Substitutions in an antibody Fv modelled against an SCP2 domain

The site on this target, an SCP2 sterol-binding domain-containing protein from a Chloroflexota bacterium, posed a problem of mixed chemistry. Its helices offered methionine, phenylalanine and leucine side chains, but these lay beside asparagine and glutamine amides and the polar backbone of loops. An antibody had to cover the greasy parts without stranding the polar groups next to them.

Target sequence: MPRVSSVAEVFAAMPQVFVPENAAGVNAVLQFDISGEGGGQWNVTVADKQVKVAEGAAASPTMVLAIAAGDYLAMINGESNPMNLFMQGKIKLTGDMQMALKMQSMFKMA

Starting Fv: VH: QVKLVQSGAEVKKPGASVKVSCKASGYTITEHSTAWVRQAPGQGLEWIGEIFINNDFTNYAQKFQGRATMTADTSTSTVYMELSSLRSEDTAVYYCARRNANISGTDVWGQGTTVTVSS VL: DIQMTQSPSSLSASVGDRVTITCQASQDIGFNLNWYQQKPGKAPKLLIYYASKLQSGVPSRFSGSGSGTDYTFTISSLQPEDIATYYCQQGHNFRETFGGGTKVEIK

Modelled complex:
């Protein structure tokens, strides 16, 4: 993924970085709760090897990823390691943990 | 001093299980993750899995899913790895190692535990 | 899983020589590449993390570089105590993988 300067750019780019080959059999709604300046809520639906990105909260998400906007951008831009952020409590995951692991392979996010 | 001390060598028969302990000192095991890596005689390093105690999350390499189980006892600062249904191909030195949450590397390694599987 | 192709599998060099080892990842790993040294009979030791950052206490003759899928480890002037096997390891996702290793010997 090219370097991004805003959270909105990340979600706008998700269809371009989606890897359909890794999404076989996946039917999930991925909720992203991005806190702080420049944040917001996005939901990402993966079904039939296709992806749809929308603003706002999903009614029944498969999983929720919560992170501050600055940490999210640092992670996407390859400036912070996702596992370090997870261990430090800066990434919070709830819901289907197996889907959270699959998300890593479905998007070329850094 | 940050240190990982592992339990002693084990000799097992095929079909048995082994449980290796890894006692940490000099740091809080819930603040970092613990990885397990093995090395068969004359071979390279093979990642088995990793436990994130504070996150209640354990992740295994696909080949070990269903055979490896990692647990922790925070009161004794000890992490365990149990490998079941042992085969001769499981003969290896087993290492525990700390993945430091403040860097992206595995910076502290135990001394290794030799597990030999033979009939 | 992300595959790591490490080259060469072994090498022999003289004291004072520059030694270069490479690792290629099957996908972009965003600088999440570590280098380890393992001496015979010992546990691995972290030398380089995040592609280029030198671990505390590691001599400055060791260095790392690279990005994307291609990473390089260098010993600027080989010393007798550097006889070891060297491993790269990606930490980009939750399922880490090691390269096959490079055995370094003195001529």
């Amino acid at each position: 993924m090219p370097r991004v300067s805003s959270v909105a750019e990340v979600f706008a780019a998700m269809p371009q970085v989606f890897v359909p080959e890794n999404a076989a059999g996946v039917n999930a709604v991925l909720q992203f709760d991005i806190s702080g300046e420049g944040g917001g809520q996005w939901n990402v639906t993966v079904a039939d090897k296709q992806v749809k990105v929308a603003e706002g909260a999903a009614a029944s998400p498969t999983m929720v990823l919560a992170i501050a906007a600055g940490d999210y951008l640092a992670m996407i831009n390859g400036e912070s390691n996702p596992m370090n952020l997870f261990m430090q409590g800066k990434i919070k995951l709830t819901g289907d943990m197996q889907m959270a692991l699959k998300m890593q392979s479905m998007f070329k996010m850094a | 001093q940050v240190k990982l001390v592992q339990s002693g060598a084990e000799v097992k028969k095929p079909g048995a299980s082994v449980k290796v302990s890894c006692k940490a000192s000099g740091y809080t095991i819930t603040e970092h993750s613990t990885a397990w890596v093995r090395q068969a005689p004359g071979q390279g390093l093979e990642w088995i899995g990793e436990i994130f105690i504070n996150n209640d999350f354990t992740n295994y390499a696909q080949k070990f899913q269903g055979r490896a189980t990692m647990t922790a006892d925070t009161s004794t600062s000890t992490v365990y790895m149990e490998l079941s249904s042992l085969r001769s191909e499981d003969t290896a030195v087993y290492y525990c190692a700390r993945r430091n949450a403040n860097i992206s590397g595995t910076d502290v390694w135990g001394q290794g535990t030799t597990v030999t599987v033979s009939s | 899983d992300i595959q790591m192709t490490q080259s060469p599998s072994s090498l022999s060099a003289s004291v004072g020589d520059r030694v270069t080892i490479t690792c290629q990842a099957s996908q972009d790993i965003g600088f999440n590449l570590n280098w380890y040294q393992q001496k015979p009979g010992k546990a691995p030791k972290l030398l380089i993390y995040y592609a280029s950052k030198l671990q505390s206490g590691v001599p400055s003759r060791f260095s790392g570089s690279g990005s994307g899928t291609d990473y390089t480890f260098t010993i600027s002037s080989l010393q007798p105590e550097d006889i070891a096997t060297y491993y790269c390891q990606q930490g980009h996702n939750f399922r880490e993988t090691f390269g096959g290793g490079t055995k370094v010997e003195i001529k």

Residues are numbered sequentially along each chain, not by an antibody convention. All structures and binding outcomes here were predicted from models of the complex, and none was measured. Each candidate was compared with the parent sequence, meaning the best design up to that point.

In the starting model, heavy-chain CDR-H2 and light-chain Phe94 lay against a hydrophobic patch formed by target Met83, Phe86, Met87, Met97 and Leu101. CDR-H3 and the light chain made hydrogen bonds around target Asn81 and Asn84.

1. Heavy-chain Ser104Lys replaced a small CDR-H3 residue that rested against target Asn81. Predicted affinity was lower, and the model no longer placed the Fv with confidence. Asn81 was already surrounded by antibody groups, including heavy-chain Arg99, so a long side chain with another positive charge may have been hard to accommodate.

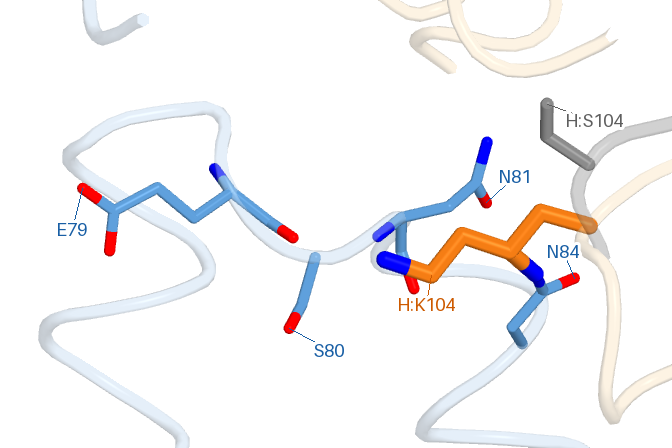
Heavy-chain Ser104Lys near target Glu79, Ser80, Asn81 and Asn84, with the old side chain gray, the new one orange and target residues blue. Only one of the repeated predictions is pictured each time, with dashes for its possible hydrogen bonds; the text counts only contacts that most of the models share.

2. Light-chain Asn32Lys changed a CDR-L1 residue that hydrogen-bonded to target Asn81. The substitution was predicted to be harmful, and no reliable arrangement of the complex emerged. Lysine can donate hydrogen bonds too, but its greater length and the cost of shielding its charge from water probably suited this enclosed spot poorly.

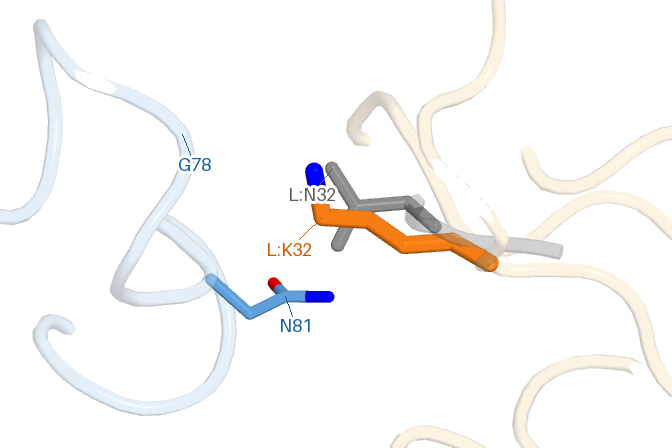
Light-chain Asn32Lys beside target Gly78 and Asn81.

3. Heavy-chain Asn100Tyr put an aromatic ring at a CDR-H3 position that only grazed target Asn84 and Met87. The modelled interaction got weaker and the binding mode became uncertain. Such faint contacts did not explain the loss, although the ring might have disturbed the shape of the loop.

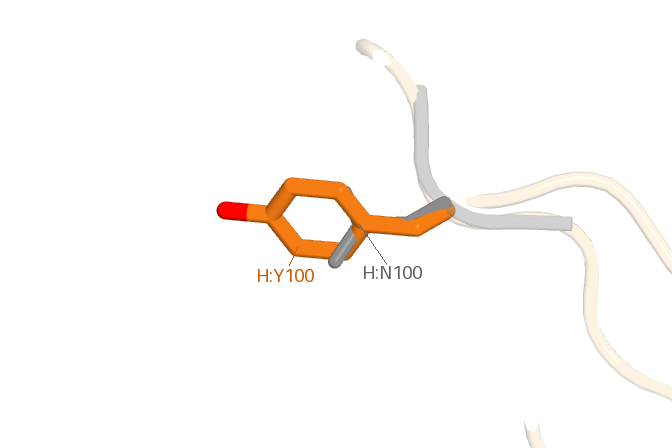
Heavy-chain Asn100Tyr, with no target residue near enough to be drawn.

4. Heavy-chain Asn55Phe altered a CDR-H2 residue that both leaned on target Phe86 and hydrogen-bonded to its backbone. This candidate was expected to be a weaker binder, and its position on the target was poorly defined. A phenyl ring might seem a natural neighbour for Phe86, but it cannot make the amide's hydrogen bond, and it may also have been too large.

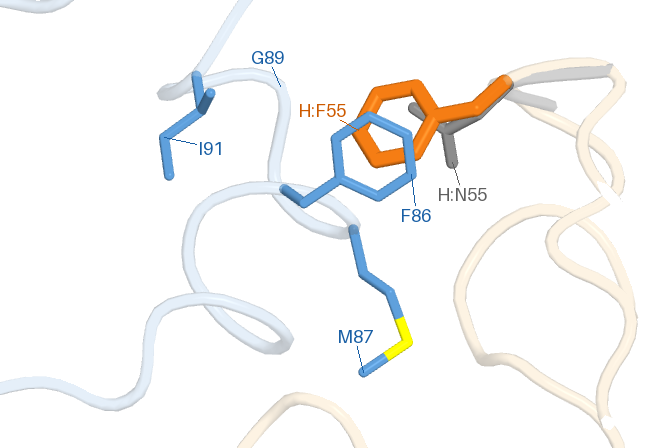
Heavy-chain Asn55Phe overlaid on the parent pose, with target Phe86, Met87, Gly89 and Ile91.

5. Heavy-chain Ile103Leu exchanged one isomer for another in CDR-H3, where the isoleucine backbone hydrogen-bonded to target Asn84. Predicted affinity fell, with no dependable model of the bound state. Leucine has the same backbone groups, so the contact alone gave no explanation. Isoleucine's branching close to the main chain may have helped hold the loop in shape.

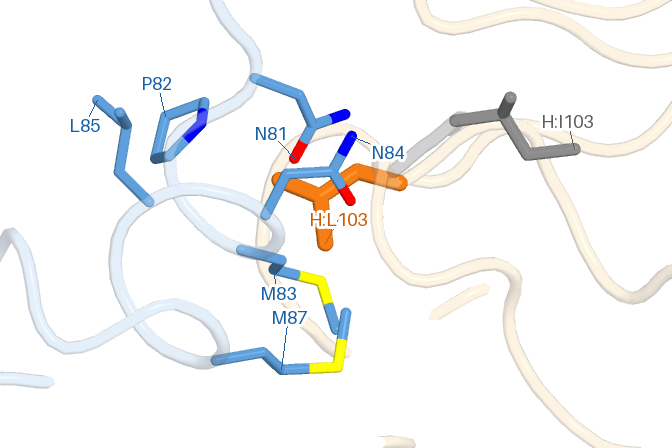
Heavy-chain Ile103Leu overlaid on the parent pose, near target Asn81, Met83, Asn84 and Met87.

6. Light-chain Tyr50Leu removed a CDR-L2 ring that brushed the target loop at Gly78, Glu79 and Ser80. The change was predicted to be harmful, leaving the docking in doubt. Tyrosine apparently supplied something that a smaller hydrophobe could not, though its light contacts did not reveal what.

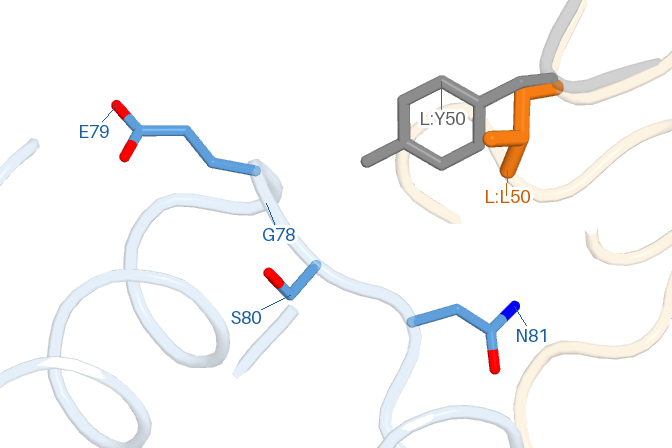
Light-chain Tyr50Leu overlaid on the parent pose, beside target Gly78, Glu79, Ser80 and Asn81.

7. Light-chain Tyr50Gln placed a polar amide at the same position, on the fringe of target Gly78 to Ser80. Again the modelled interaction weakened and the Fv found no settled orientation. Since neither leucine nor glutamine stood in for tyrosine, the ring's size and flatness may have mattered, perhaps as support for neighbouring antibody loops.

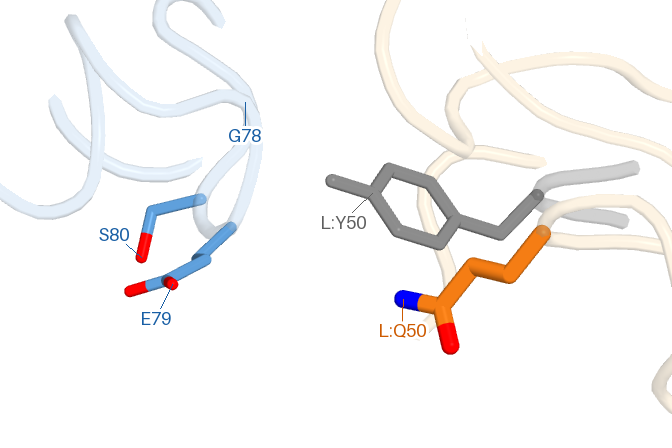
Light-chain Tyr50Gln beside target Gly78, Glu79 and Ser80.

8. Heavy-chain Arg99Pro replaced a residue at the base of CDR-H3 that hydrogen-bonded to target Asn81 and lay along Met83 and Met87. A weaker binder was expected, and the model could not commit to a pose. Arginine suited this boundary, with a polar tip for the amide and a long stem for the methionines. Proline lacks both and also restricts the backbone, any of which could have contributed.

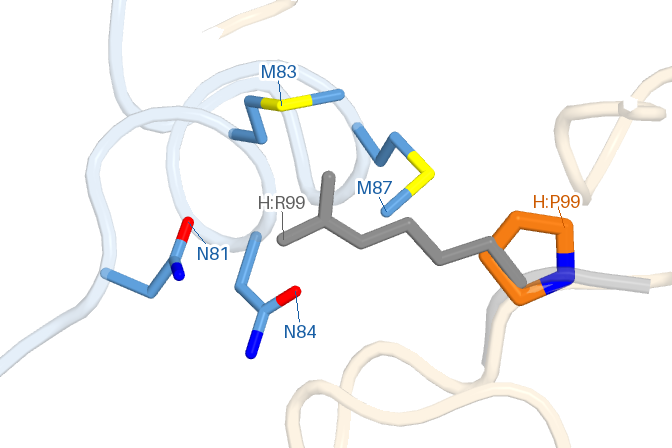
Heavy-chain Arg99Pro overlaid on the parent pose, with target Asn81, Met83, Asn84 and Met87.

9. Light-chain Phe94Asp introduced a carboxylate in CDR-L3, where the ring had nestled among target Met83, Phe86, Leu101 and Gln104. Predicted affinity was lower, and the complex could not be modelled with assurance. The likely cost was twofold: the hydrophobic patch lost its cover, and a charge faced a largely nonpolar surface.

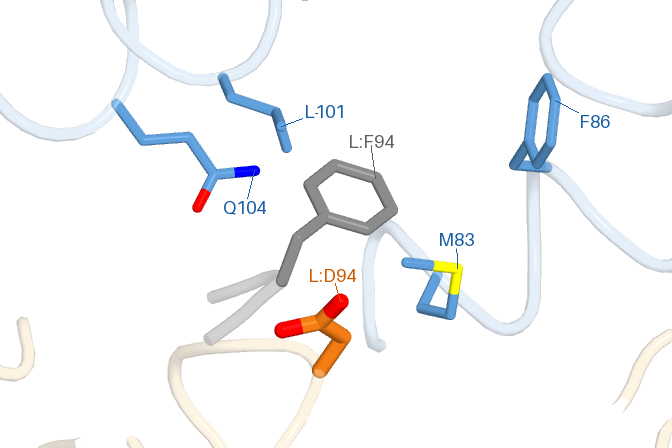
Light-chain Phe94Asp with target Met83, Phe86, Leu101 and Gln104.

10. Light-chain Asp28Leu changed a CDR-L1 residue that had no consistent contact with the target. The substitution was predicted to be helpful, and this candidate became the parent sequence. Leu28 packed against target Ala110, the last residue of the sequence shown. It probably extended the interface by offering nonpolar surface where the aspartate had offered a charge without a partner.

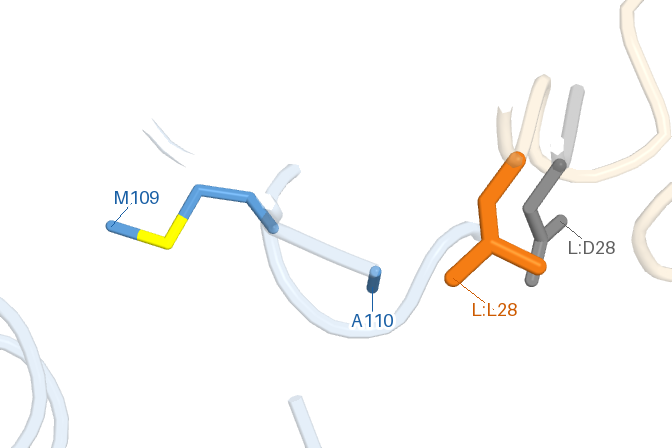
Light-chain Asp28Leu near target Met109 and Ala110.

11. Light-chain Asn32Leu swapped the amide that touched and hydrogen-bonded to target Asn81 for a hydrophobe of similar size. Predicted affinity was essentially unchanged, so the parent sequence was kept. Leu32 still packed on Asn81, and light-chain Tyr50 now did so too. Heavy-chain Ala101 gained a backbone hydrogen bond to target Asn84, while heavy-chain Arg99 lost contact with target Met87. The Asn32 hydrogen bond thus seemed dispensable, suggesting that lysine's trouble had been its charge or length.

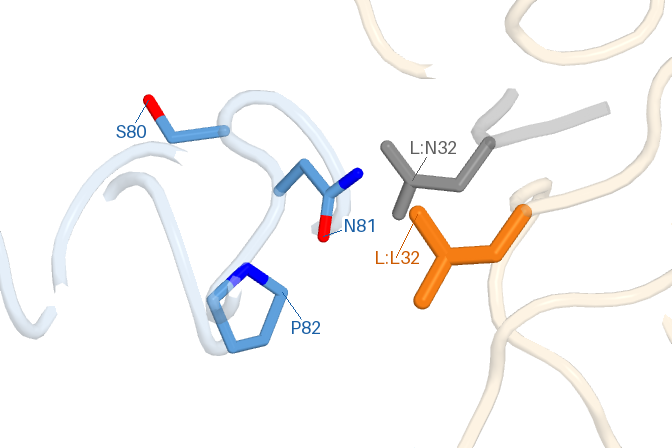
Light-chain Asn32Leu beside target Ser80, Asn81 and Pro82.

12. Light-chain Asn93Thr altered a CDR-L3 residue in only glancing contact with target Met83 and Gln104. The modelled interaction got much stronger, and the substitution joined Leu28 in the parent sequence. Thr93 packed against Gln104, and its neighbours engaged as well: light-chain His92 met target Pro82, and light-chain Phe94 gained packing and a backbone hydrogen bond with Gln104. The branched threonine may have steadied the loop in a shape that fitted the target, which would explain so large an effect from so small a change.

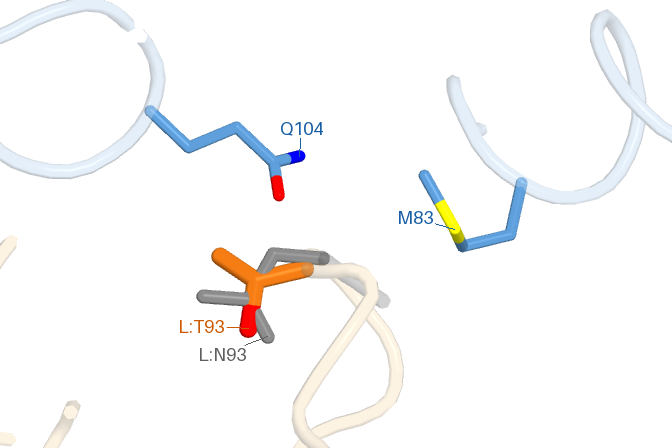
Light-chain Asn93Thr with target Met83 and Gln104.

13. Light-chain Gly91Trp+Phe94Asp changed two CDR-L3 positions together. In this parent, Gly91 just skimmed target Asn81 and Met83, whereas Phe94 packed on target Met83, Phe86, Leu93, Leu101 and Gln104 and hydrogen-bonded to Gln104 through its backbone. The candidate was expected to be a far weaker binder, with no trustworthy pose. Phe94Asp had already been unfavourable alone, on an earlier parent. Tryptophan may have added crowding, but its share could not be separated.

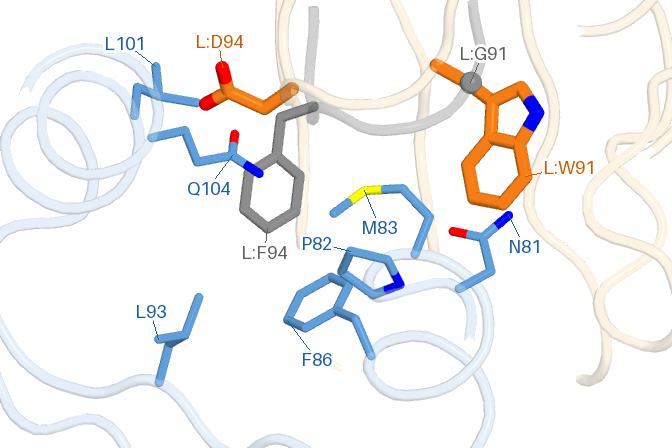
Light-chain Gly91Trp+Phe94Asp overlaid on the parent pose, with target Asn81, Met83, Phe86, Leu101 and Gln104 among the residues drawn.

14. Light-chain Asn32Leu+His92Arg replaced residues that packed on target Asn81 and Pro82, respectively. Predicted affinity was higher, and both substitutions were carried forward. Leu32 lay against target Gly78, Ser80 and Asn81, while Arg92 hydrogen-bonded to the backbone of target Met75 and Ile76 and packed on Ile76 and Met109. The heavy chain adjusted too: Phe52 gained contact with target Met83, Phe57 with target Leu101, and Arg99 a hydrogen bond to target Asn81, while Ala101 lost its contacts with target Met87 and Gln88, and Ser104 its packing on target Asn81. Arginine is well suited to the carbonyls exposed near the end of a helix, and the earlier neutrality of Asn32Leu pointed toward Arg92 as the source of the gain. That test used a different parent, however, and His92Arg was never tried alone, so the two may have cooperated.

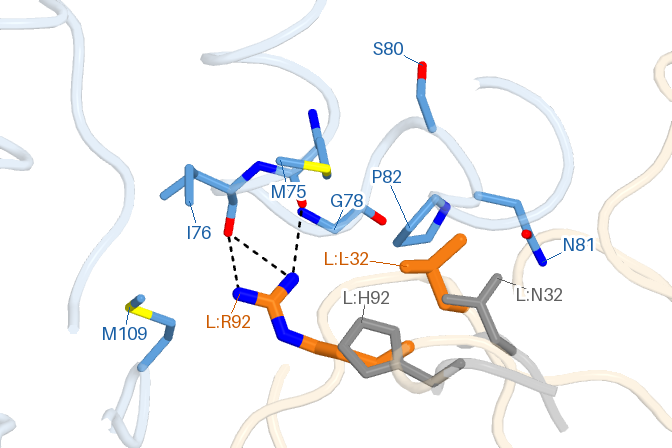
Light-chain Asn32Leu+His92Arg with target Met75, Ile76, Gly78, Ser80, Asn81, Pro82 and Met109.

15. Heavy-chain Phe57Ile put an aliphatic side chain in place of a CDR-H2 ring that spanned target Phe86, Met97 and Leu101. The substitution was predicted to be very harmful and was not kept. Ile57 reached only Phe86. In the heavy chain, Asn55 also lost its hydrogen bond to the target Phe86 backbone, Phe52 its contact with target Met83 and Arg99 its packing on target Asn84. New contacts from heavy-chain Glu50 to target Met83, and from heavy-chain Ala101 to target Met87 and Gln88, evidently did not compensate. Hydrophobicity alone seemed insufficient without the ring's reach.

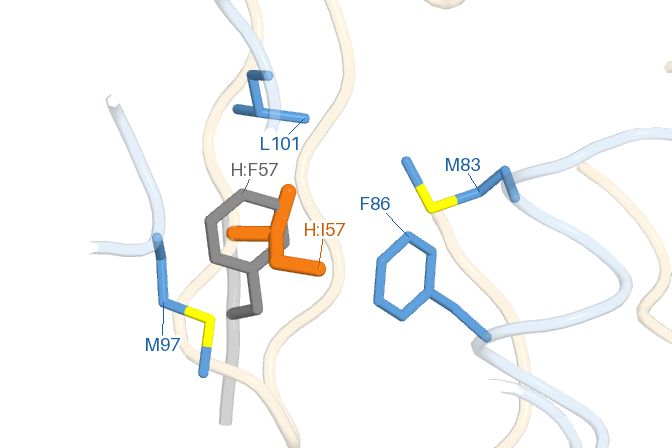
Heavy-chain Phe57Ile with target Met83, Phe86, Met97 and Leu101.

The best design overall was candidate 14, which carried light-chain Asp28Leu+Asn32Leu+His92Arg+Asn93Thr and an unchanged heavy chain. It was expected to be a much stronger binder than the starting Fv, and its interface was modelled with confidence.

Final Fv: VH: QVKLVQSGAEVKKPGASVKVSCKASGYTITEHSTAWVRQAPGQGLEWIGEIFINNDFTNYAQKFQGRATMTADTSTSTVYMELSSLRSEDTAVYYCARRNANISGTDVWGQGTTVTVSS VL: DIQMTQSPSSLSASVGDRVTITCQASQLIGFLLNWYQQKPGKAPKLLIYYASKLQSGVPSRFSGSGSGTDYTFTISSLQPEDIATYYCQQGRTFRETFGGGTKVEIK

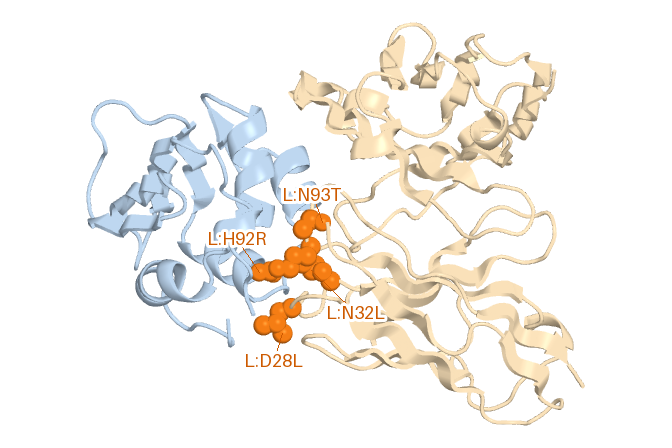
The whole final complex, with the target pale blue, the Fv pale orange and side chains that differ from the start as orange spheres.

The predictions favoured, first, aromatic cover for the hydrophobic patch around target Met83, Phe86, Met97 and Leu101. Heavy-chain Phe57 and light-chain Phe94 supplied it, alongside the untested heavy-chain Phe52, and heavy-chain Asn55 secured the edge with a hydrogen bond to the target backbone. Around target Asn81 and Asn84, the models preferred the existing arrangement of heavy-chain Arg99, Asn100, Ile103 and Ser104 with light-chain Tyr50, and accepted a compact, uncharged residue at light-chain position 32.

The predicted gains came from the light-chain rim: leucine at 28 against the target's chain ends, Met1 and Ala110; threonine at 93 against target Gln104; and arginine at 92, introduced with Leu32, reaching the backbone of target Met75 and Ile76. The terminal contacts deserve caution, since this sequence may be only one domain of a longer protein. The models argued against lysine beside target Asn81, a carboxylate on the hydrophobic patch, smaller replacements for the rings at heavy-chain 57 or light-chain 50, and the assumption that a conservative swap in CDR-H3 is safe.